The target was a bacterial four helix bundle protein: MSEIQESNSIIVTKSYSFAIDVVMLYKKLVEQKEFILSKQLLRCGTSIGANVNEAISAESKKDFVHKLGIALKEARETVYWLKLLKDSNYLIQDAFEMNISKCSELIKILSSIILTTKQRYSIN

The starting binder was a nanobody, numbered sequentially along its chain: AVQLQASGGGFVQPGGSLRLSCAASGFTVGSSIMGWFRQAPGKEREFVSYIRRNSDSAYYADSVKGRFTISRDNSKNTVYLQMNSLRAEDTATYYCAKFYEYAILPRDSDVDYWGQGTQVTVSS

Predicted complex (target, then binder):
Amino acid sequence: MSEIQESNSIIVTKSYSFAIDVVMLYKKLVEQKEFILSKQLLRCGTSIGANVNEAISAESKKDFVHKLGIALKEARETVYWLKLLKDSNYLIQDAFEMNISKCSELIKILSSIILTTKQRYSIN
Amino acid sequence: AVQLQASGGGFVQPGGSLRLSCAASGFTVGSSIMGWFRQAPGKEREFVSYIRRNSDSAYYADSVKGRFTISRDNSKNTVYLQMNSLRAEDTATYYCAKFYEYAILPRDSDVDYWGQGTQVTVSS
């Protein structure tokens, strides 16, 4: 299996696992009657995996890179909402660090796949 | 199966010290958020302290800051609560707790497993 194919399998698995984590955080935040910021976290945190899943069925390498670019934007937005929730005292440090670590890993993997694919297929 | 065995309670005069122990089985304390709660007669169970997973960083309720220290010994799979400068209002049943993986706040509903209580009585 090529390095790109292995990375695609890893990002699919890890982004879905993170989406589950985001759903669980959302449920706990709703218990605290936080309904606004938690919806933002839910949308962007689960959209990472949704866009990764769409990219697997891309019609071209250009479309593949585009879909992963959207996933990368969603991952960076997810970092923003996690920081805001922590700084507004909705998350203990441990919950924040676990989720920021997982999201940062997704950012690194997505960035690597995008860069490698652009280089391999001469995409700007 | 997950089990938490708390011990070390007893009678002590005001200003005295006690050290509580919580021996764990069925999981690794080092990779979990571990904590202590207490319940005085006729009162609701209240948070005392927690120690982060994969770290020695700890957090304390305001009423015990500077007097209590939570720690862990991973080789013994055991969590400790060193209680110094004890006061009558510290009299309670103390419970060891393993927090839920997705805990967001130091509260009862974020606890996965409770140990049996150990009684601490502070009286002159």

Every structure and binding outcome described here was predicted by computation, and none was measured.

## Round 1: Position 102

With Y102->N, the modelled complex seemed more tightly bound. In the binder's CDR3 loop, tyrosine had hydrogen-bonded to target D21 and packed against D21 and M24, whereas asparagine only grazed target K28 and M98. Binder R52 gained packing against target Q93, and binder D110 no longer lay near the like charge of target E31, but a salt bridge and a hydrogen bond were lost elsewhere. These mixed changes did not readily explain the gain. The variant became the running best.

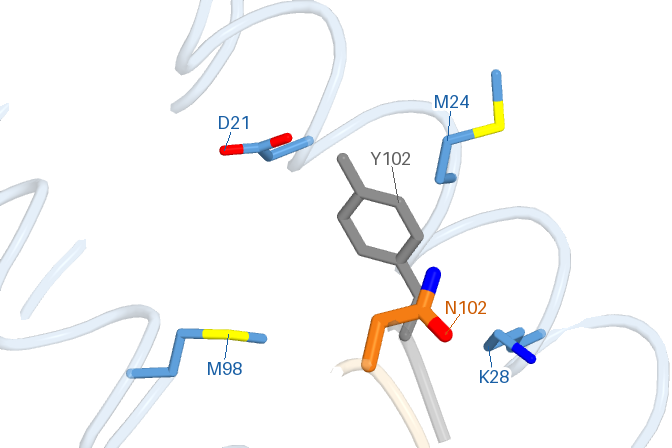
Y102->N is shown with the old side chain in gray, the new one in orange, and target D21, M24, K28 and M98 in blue. Dashes in these pictures mark polar contacts in a single prediction; a bond that most other predictions lack is treated as absent in the text.

## Round 2: Positions 102, 105 and 106

Variant N102->Y/L105->S/P106->T showed a large gain in predicted affinity. Tyrosine recovered its contacts with target D21 and M24, while its CDR3 neighbors S105 and T106 only brushed the target. In CDR2, R53 regained its salt bridge to target D94 and packed against M98, although salt bridges to target E31 and E97 were lost.

Only S105 and T106 now differed from the start, so together they accounted for the advantage over it, perhaps by letting the loop settle differently. All three substitutions were carried forward.

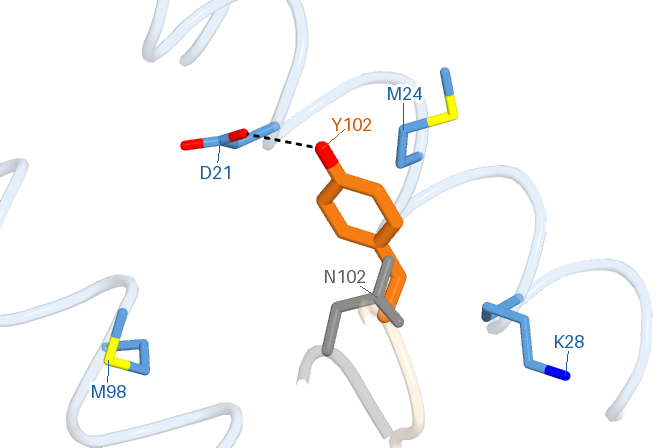
N102->Y is shown beside target D21, M24, K28 and M98.

## Round 3: Position 107

With R107->L in place, the binder was predicted to fall far short of the running best. This CDR3 arginine had packed against target Q32, and with leucine the binder could not be placed reliably on the target. So modest a contact hardly explained the loss, though a charged side chain may have helped maintain the loop's shape. R107 was retained.

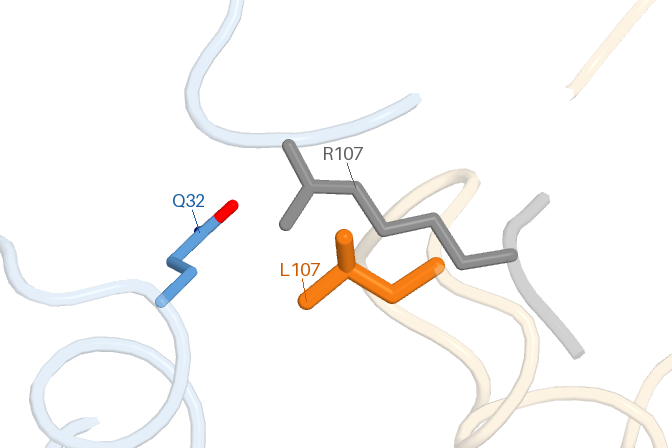
R107->L is shown beside target Q32.

## Round 4: Position 102

With Y102->R, the modelled complex seemed much more loosely bound. Arginine exchanged tyrosine's hydrogen bond and packing for a salt bridge to target D21, but also approached the target's own K102. Binder Y100 lost its packing against target K28. Because asparagine had done well without tyrosine's contacts, repulsion between positive charges was a likelier cause than the missing ring alone. Y102 stayed.

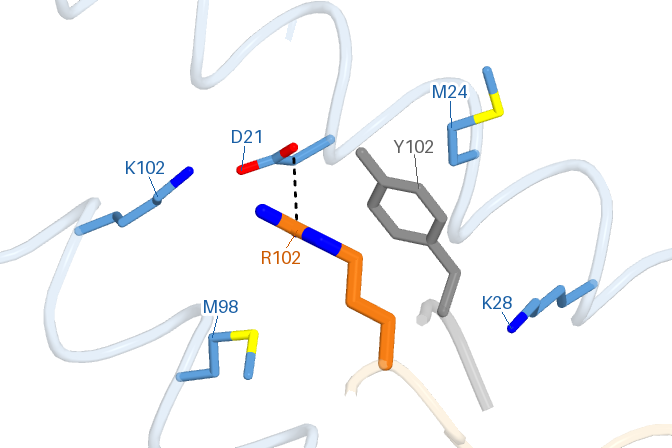
Y102->R is shown among target D21, M24, K28, M98 and K102.

## Round 5: Positions 100, 104 and 107

Variant Y100->L/I104->N/R107->S showed a large loss in predicted affinity. No dependable binding arrangement emerged. Binder Y100 had rested against target K28 and binder R107 against Q32, while I104 had nestled among target K28, L29, Q32 and L91. A polar asparagine probably suited that largely nonpolar site poorly, but its effect could not be separated from the other two CDR3 changes. None was kept.

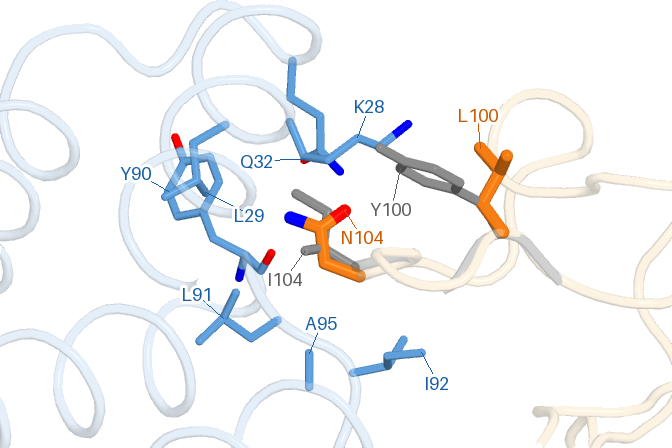
I104->N and Y100->L are overlaid on the earlier design's pose, near target K28, L29, Q32, L91 and I92.

## Round 6: Position 106

With T106->W in place, the binder was predicted to underperform the running best by a wide margin. Threonine had scarcely reached target I92, whereas tryptophan packed against it. Binder R52 also gained a salt bridge to target E97, and binder S109 a backbone hydrogen bond to target K28. These added contacts did not explain the loss, although the bulky ring may have strained CDR3. T106 remained.

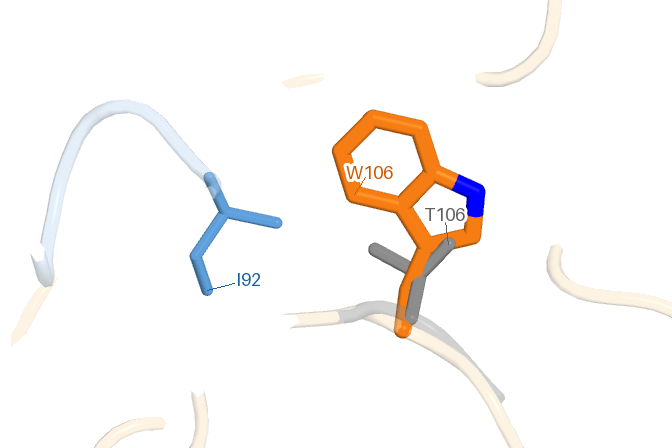
T106->W is shown next to target I92.

## Round 7: Positions 52 and 104

With R52->M/I104->V, the modelled complex seemed more tightly bound. In CDR2, methionine kept arginine's packing against target D94 and E97 but gave up the salt bridge to D94. In CDR3, valine, one carbon smaller than isoleucine, preserved the packing against target K28, L29, Q32 and L91 and the backbone-to-backbone hydrogen bond with I92. Binder S109 gained a backbone hydrogen bond to target K28.

The salt bridge from position 52 thus appeared dispensable, though neither substitution could be credited alone. This variant became the running best.

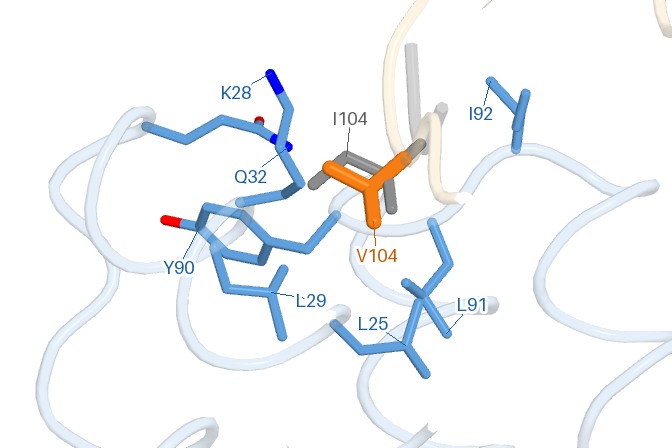
I104->V is shown among target L25, K28, L29, Q32, Y90, L91 and I92.

## Round 8: Positions 103 and 104

Variant A103->V/V104->D suffered a large loss in predicted affinity. Its position on the target became uncertain. Binder A103 had made only glancing contact with target I92 and A95, but V104 had lain against target L29 and L91. Burying a charged aspartate beside leucines would be costly, and the larger residue at 103 might have added crowding. Both were discarded.

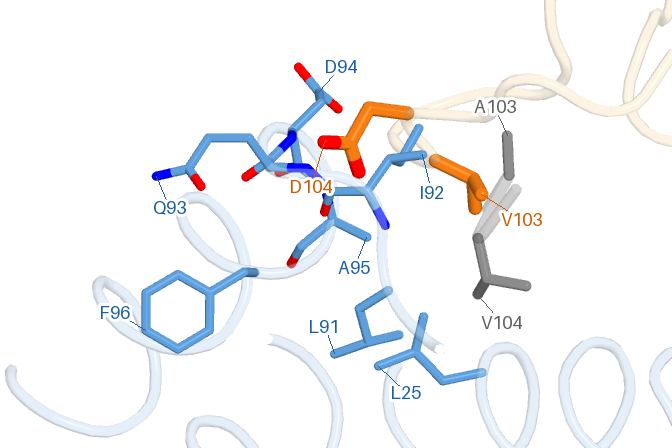
V104->D and A103->V are overlaid on the earlier design's pose, near target L25, L91, I92 and A95.

## Round 9: Positions 52, 99 and 104

With M52->R/F99->L/V104->I in place, the binder was predicted to underperform the running best. Arginine restored the salt bridge to target D94, isoleucine touched the same residues as valine, and CDR3 position 99 made no consistent target contact before or after. Since two of these substitutions reversed round 7, the result agreed with that round, although L99 might also have contributed. The running best was unchanged.

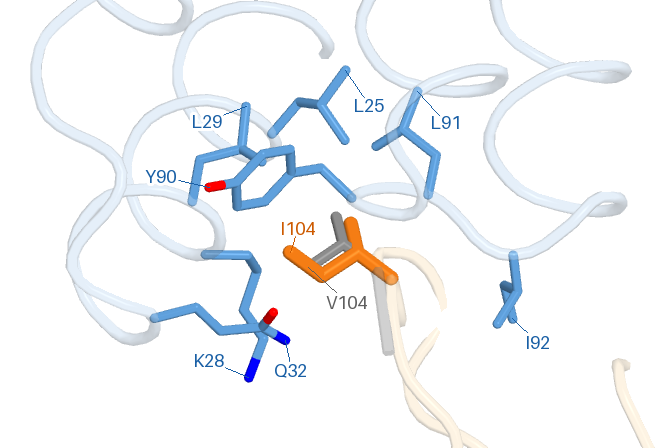
V104->I is shown with target L25, K28, L29, Q32, Y90, L91 and I92.

## Round 10: Positions 30, 52 and 100

With G30->S/M52->R/Y100->D, the modelled complex seemed more loosely bound. Neither residue at CDR1 position 30 engaged the target steadily. Binder R52 formed its salt bridge to target D94, and D100 added one to target K28 while still packing there, but binder S109 lost its hydrogen bond to that lysine. The new charge pairs may not have repaid the cost of shedding their bound water. The variant was set aside.

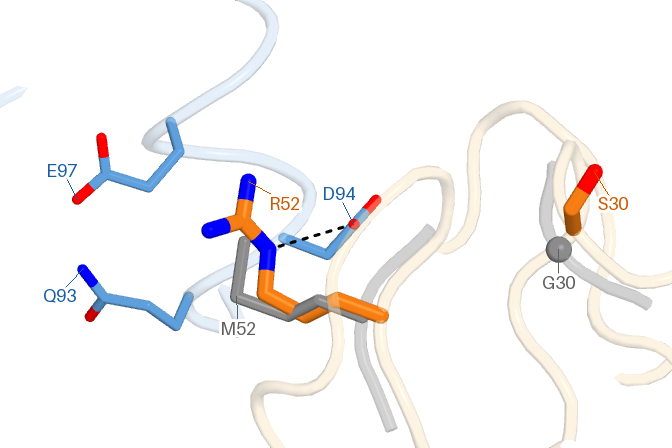
M52->R and G30->S are shown with target Q93, D94 and E97.

## Round 11: Position 59

Variant Y59->S showed essentially no change in predicted affinity. The CDR2 tyrosine had leaned against target Q93, and serine made no lasting contact, which suggested that this packing contributed little. The running best kept Y59.

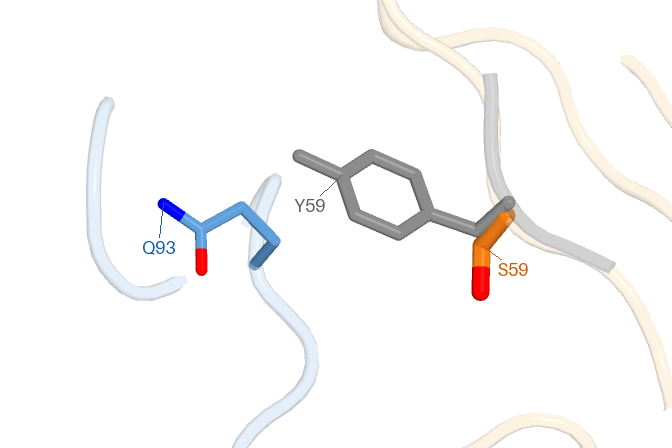
Y59->S is shown beside target Q93.

## Round 12: Positions 100, 102 and 107

With Y100->K/Y102->W/R107->T in place, the binder was predicted to trail the running best by far. The complex could not be modelled with confidence. Lysine put a positive charge where tyrosine had packed against target K28, and tryptophan lacked the hydroxyl that had probably bonded to target D21. Replacing R107 had also been damaging in round 3, so any of the three could have been responsible. None was adopted.

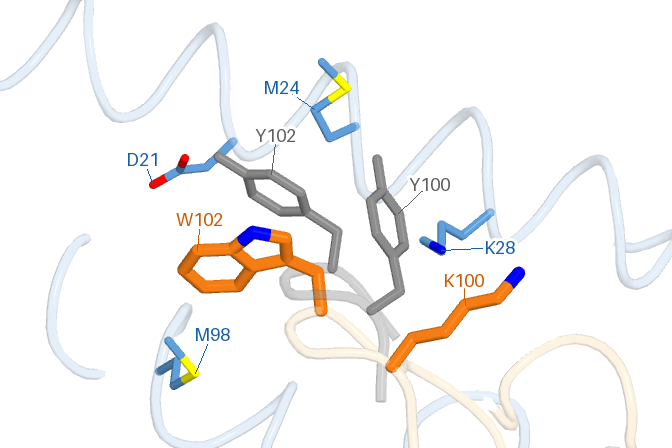
Y102->W and Y100->K are shown with target D21, M24, K28 and M98.

## Round 13: Position 109

With S109->Y, the modelled complex seemed less tightly bound. The CDR3 serine had made a backbone hydrogen bond to target K28, whereas tyrosine only skimmed that residue. A side chain can influence a bond made by the backbone, and the large ring may have shifted this part of the loop. S109 was retained.

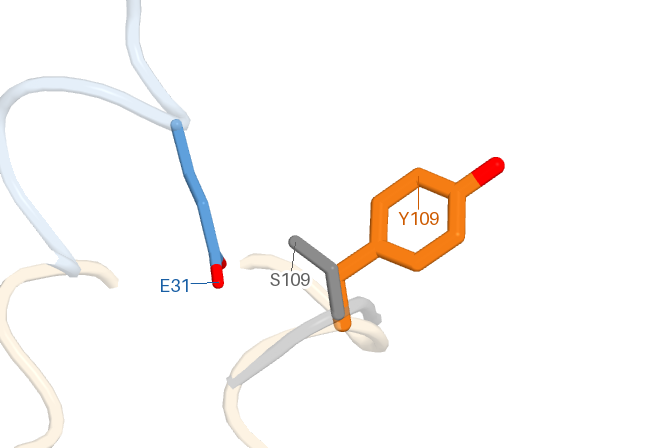
S109->Y is shown near target E31.

## Round 14: Positions 33, 52 and 102

Variant I33->N/M52->R/Y102->N showed a steep drop in predicted affinity. No convincing bound structure was obtained. I33 in CDR1 and M52 in CDR2 had both packed against target D94, while Y102 had engaged target D21 and M24. Asparagine at 102 had been favorable in round 1, so the loss may have come from the other substitutions or from disturbing both patches together. The running best stood.

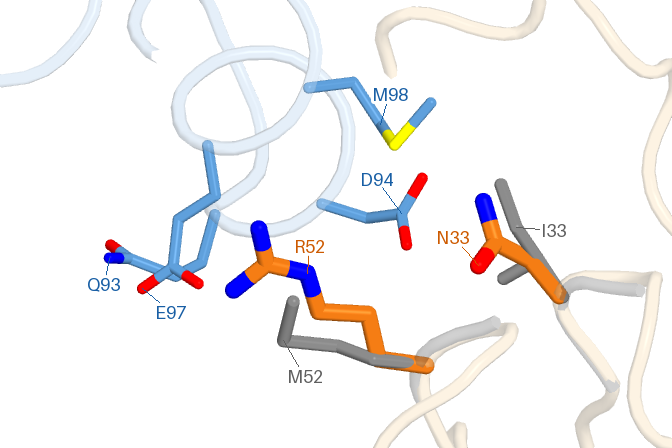
M52->R and I33->N are overlaid on the earlier design's pose, near target Q93, D94, E97 and M98.

## Round 15: Position 53

With R53->W in place, the binder was predicted to perform far below the running best. The CDR2 arginine had held target D94 through a salt bridge, a backbone hydrogen bond and packing, and had also lain against target M98. With tryptophan, the binder had no well-defined placement. This single substitution suggested that the site needed arginine's charge, its flexible shape, or both. R53 stayed.

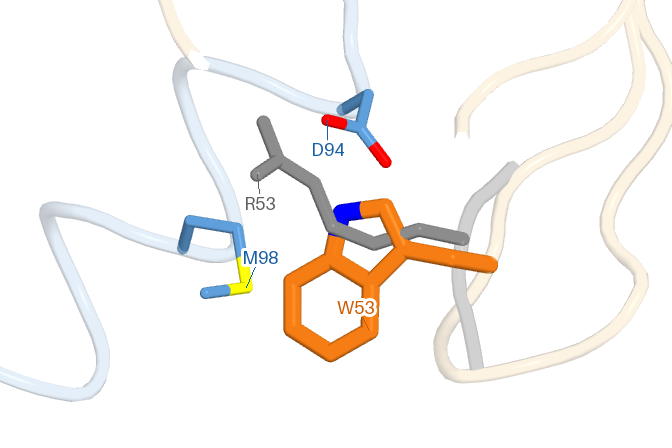
R53->W is overlaid on the earlier design's pose, beside target D94 and M98.

## Round 16: Positions 102 and 109

With Y102->I/S109->T, the modelled complex seemed far more loosely bound. Its geometry was too uncertain to assign new contacts. Isoleucine could not reproduce tyrosine's hydrogen bond to target D21, and threonine may have disturbed the backbone bond to target K28. Both side chains branch close to the backbone and could have reshaped CDR3. Neither was kept.

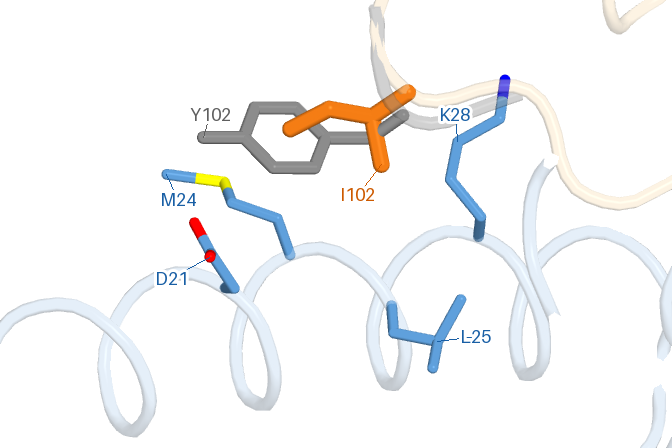
Y102->I is shown among target D21, M24, L25 and K28.

## Round 17: Positions 53, 102 and 104

Variant R53->D/Y102->H/V104->L showed a large loss in predicted affinity. It lacked a reliable orientation on the target. Aspartate at binder position 53 would probably have repelled target D94, its former salt-bridge partner. Histidine may have fallen short of target D21, and leucine may have fitted valine's site poorly, but the individual effects were unresolved. The variant was not carried forward.

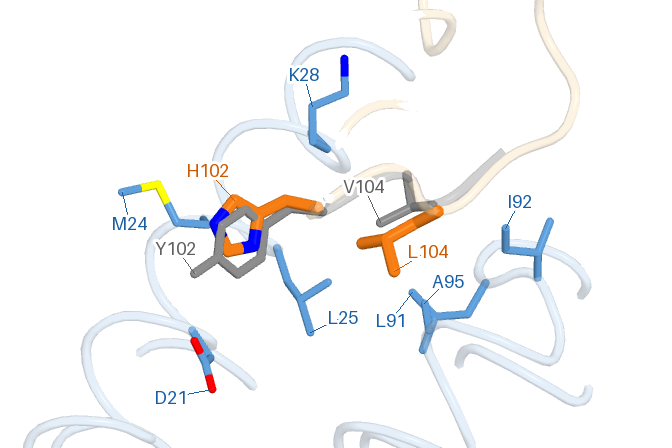
V104->L and Y102->H are overlaid on the earlier design's pose, near target D21, M24, K28, L91 and I92.

## The design and its interface

The best design overall came from round 7. It carried R52->M/I104->V/L105->S/P106->T relative to the start and was predicted to bind far better.

Its sequence was: AVQLQASGGGFVQPGGSLRLSCAASGFTVGSSIMGWFRQAPGKEREFVSYIMRNSDSAYYADSVKGRFTISRDNSKNTVYLQMNSLRAEDTATYYCAKFYEYAVSTRDSDVDYWGQGTQVTVSS

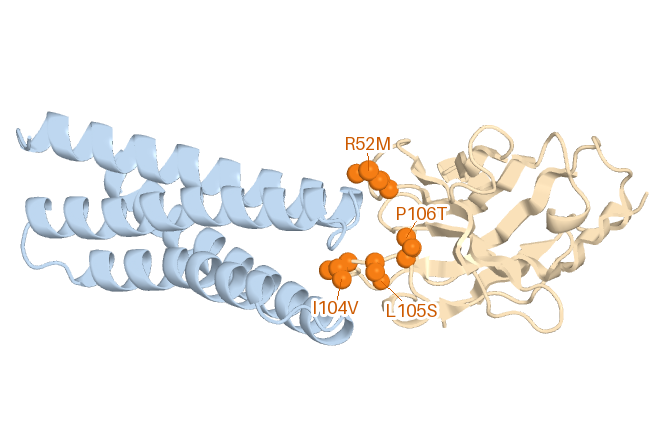
The whole final complex is shown with the target in pale blue, the binder in pale orange, and side chains that differ from the start as orange spheres.

The predictions favored a binder that engaged two patches of the target. Around target D94, they favored arginine at binder position 53, accompanied by nonpolar packing from I33 and M52. Nearby, binder Y50 packed against target I92 and hydrogen-bonded to the backbone of Q93, although it was never varied, and binder Y59 appeared dispensable.

At the other patch, they favored a compact hydrophobic residue at binder position 104, valine in the best design, against target K28, L29, Q32 and L91, with its backbone bonded to I92. Binder Y100, S109 and D110 surrounded target K28 with packing, a backbone hydrogen bond and a salt bridge. Tyrosine at binder position 102 reached target D21 and M24, though asparagine had done better in the starting loop. The small polar pair S105 and T106 was preferred to leucine and proline, and R107 was worth keeping despite its slight contact.

The predictions disfavored arginine at binder position 102, leucine at 107, and bulky aromatic residues at 53, 106 and 109. Polar or charged residues at 104 also fared poorly, though only tested alongside other changes. Additional salt bridges or packing contacts were not in themselves a reliable sign of tighter predicted binding.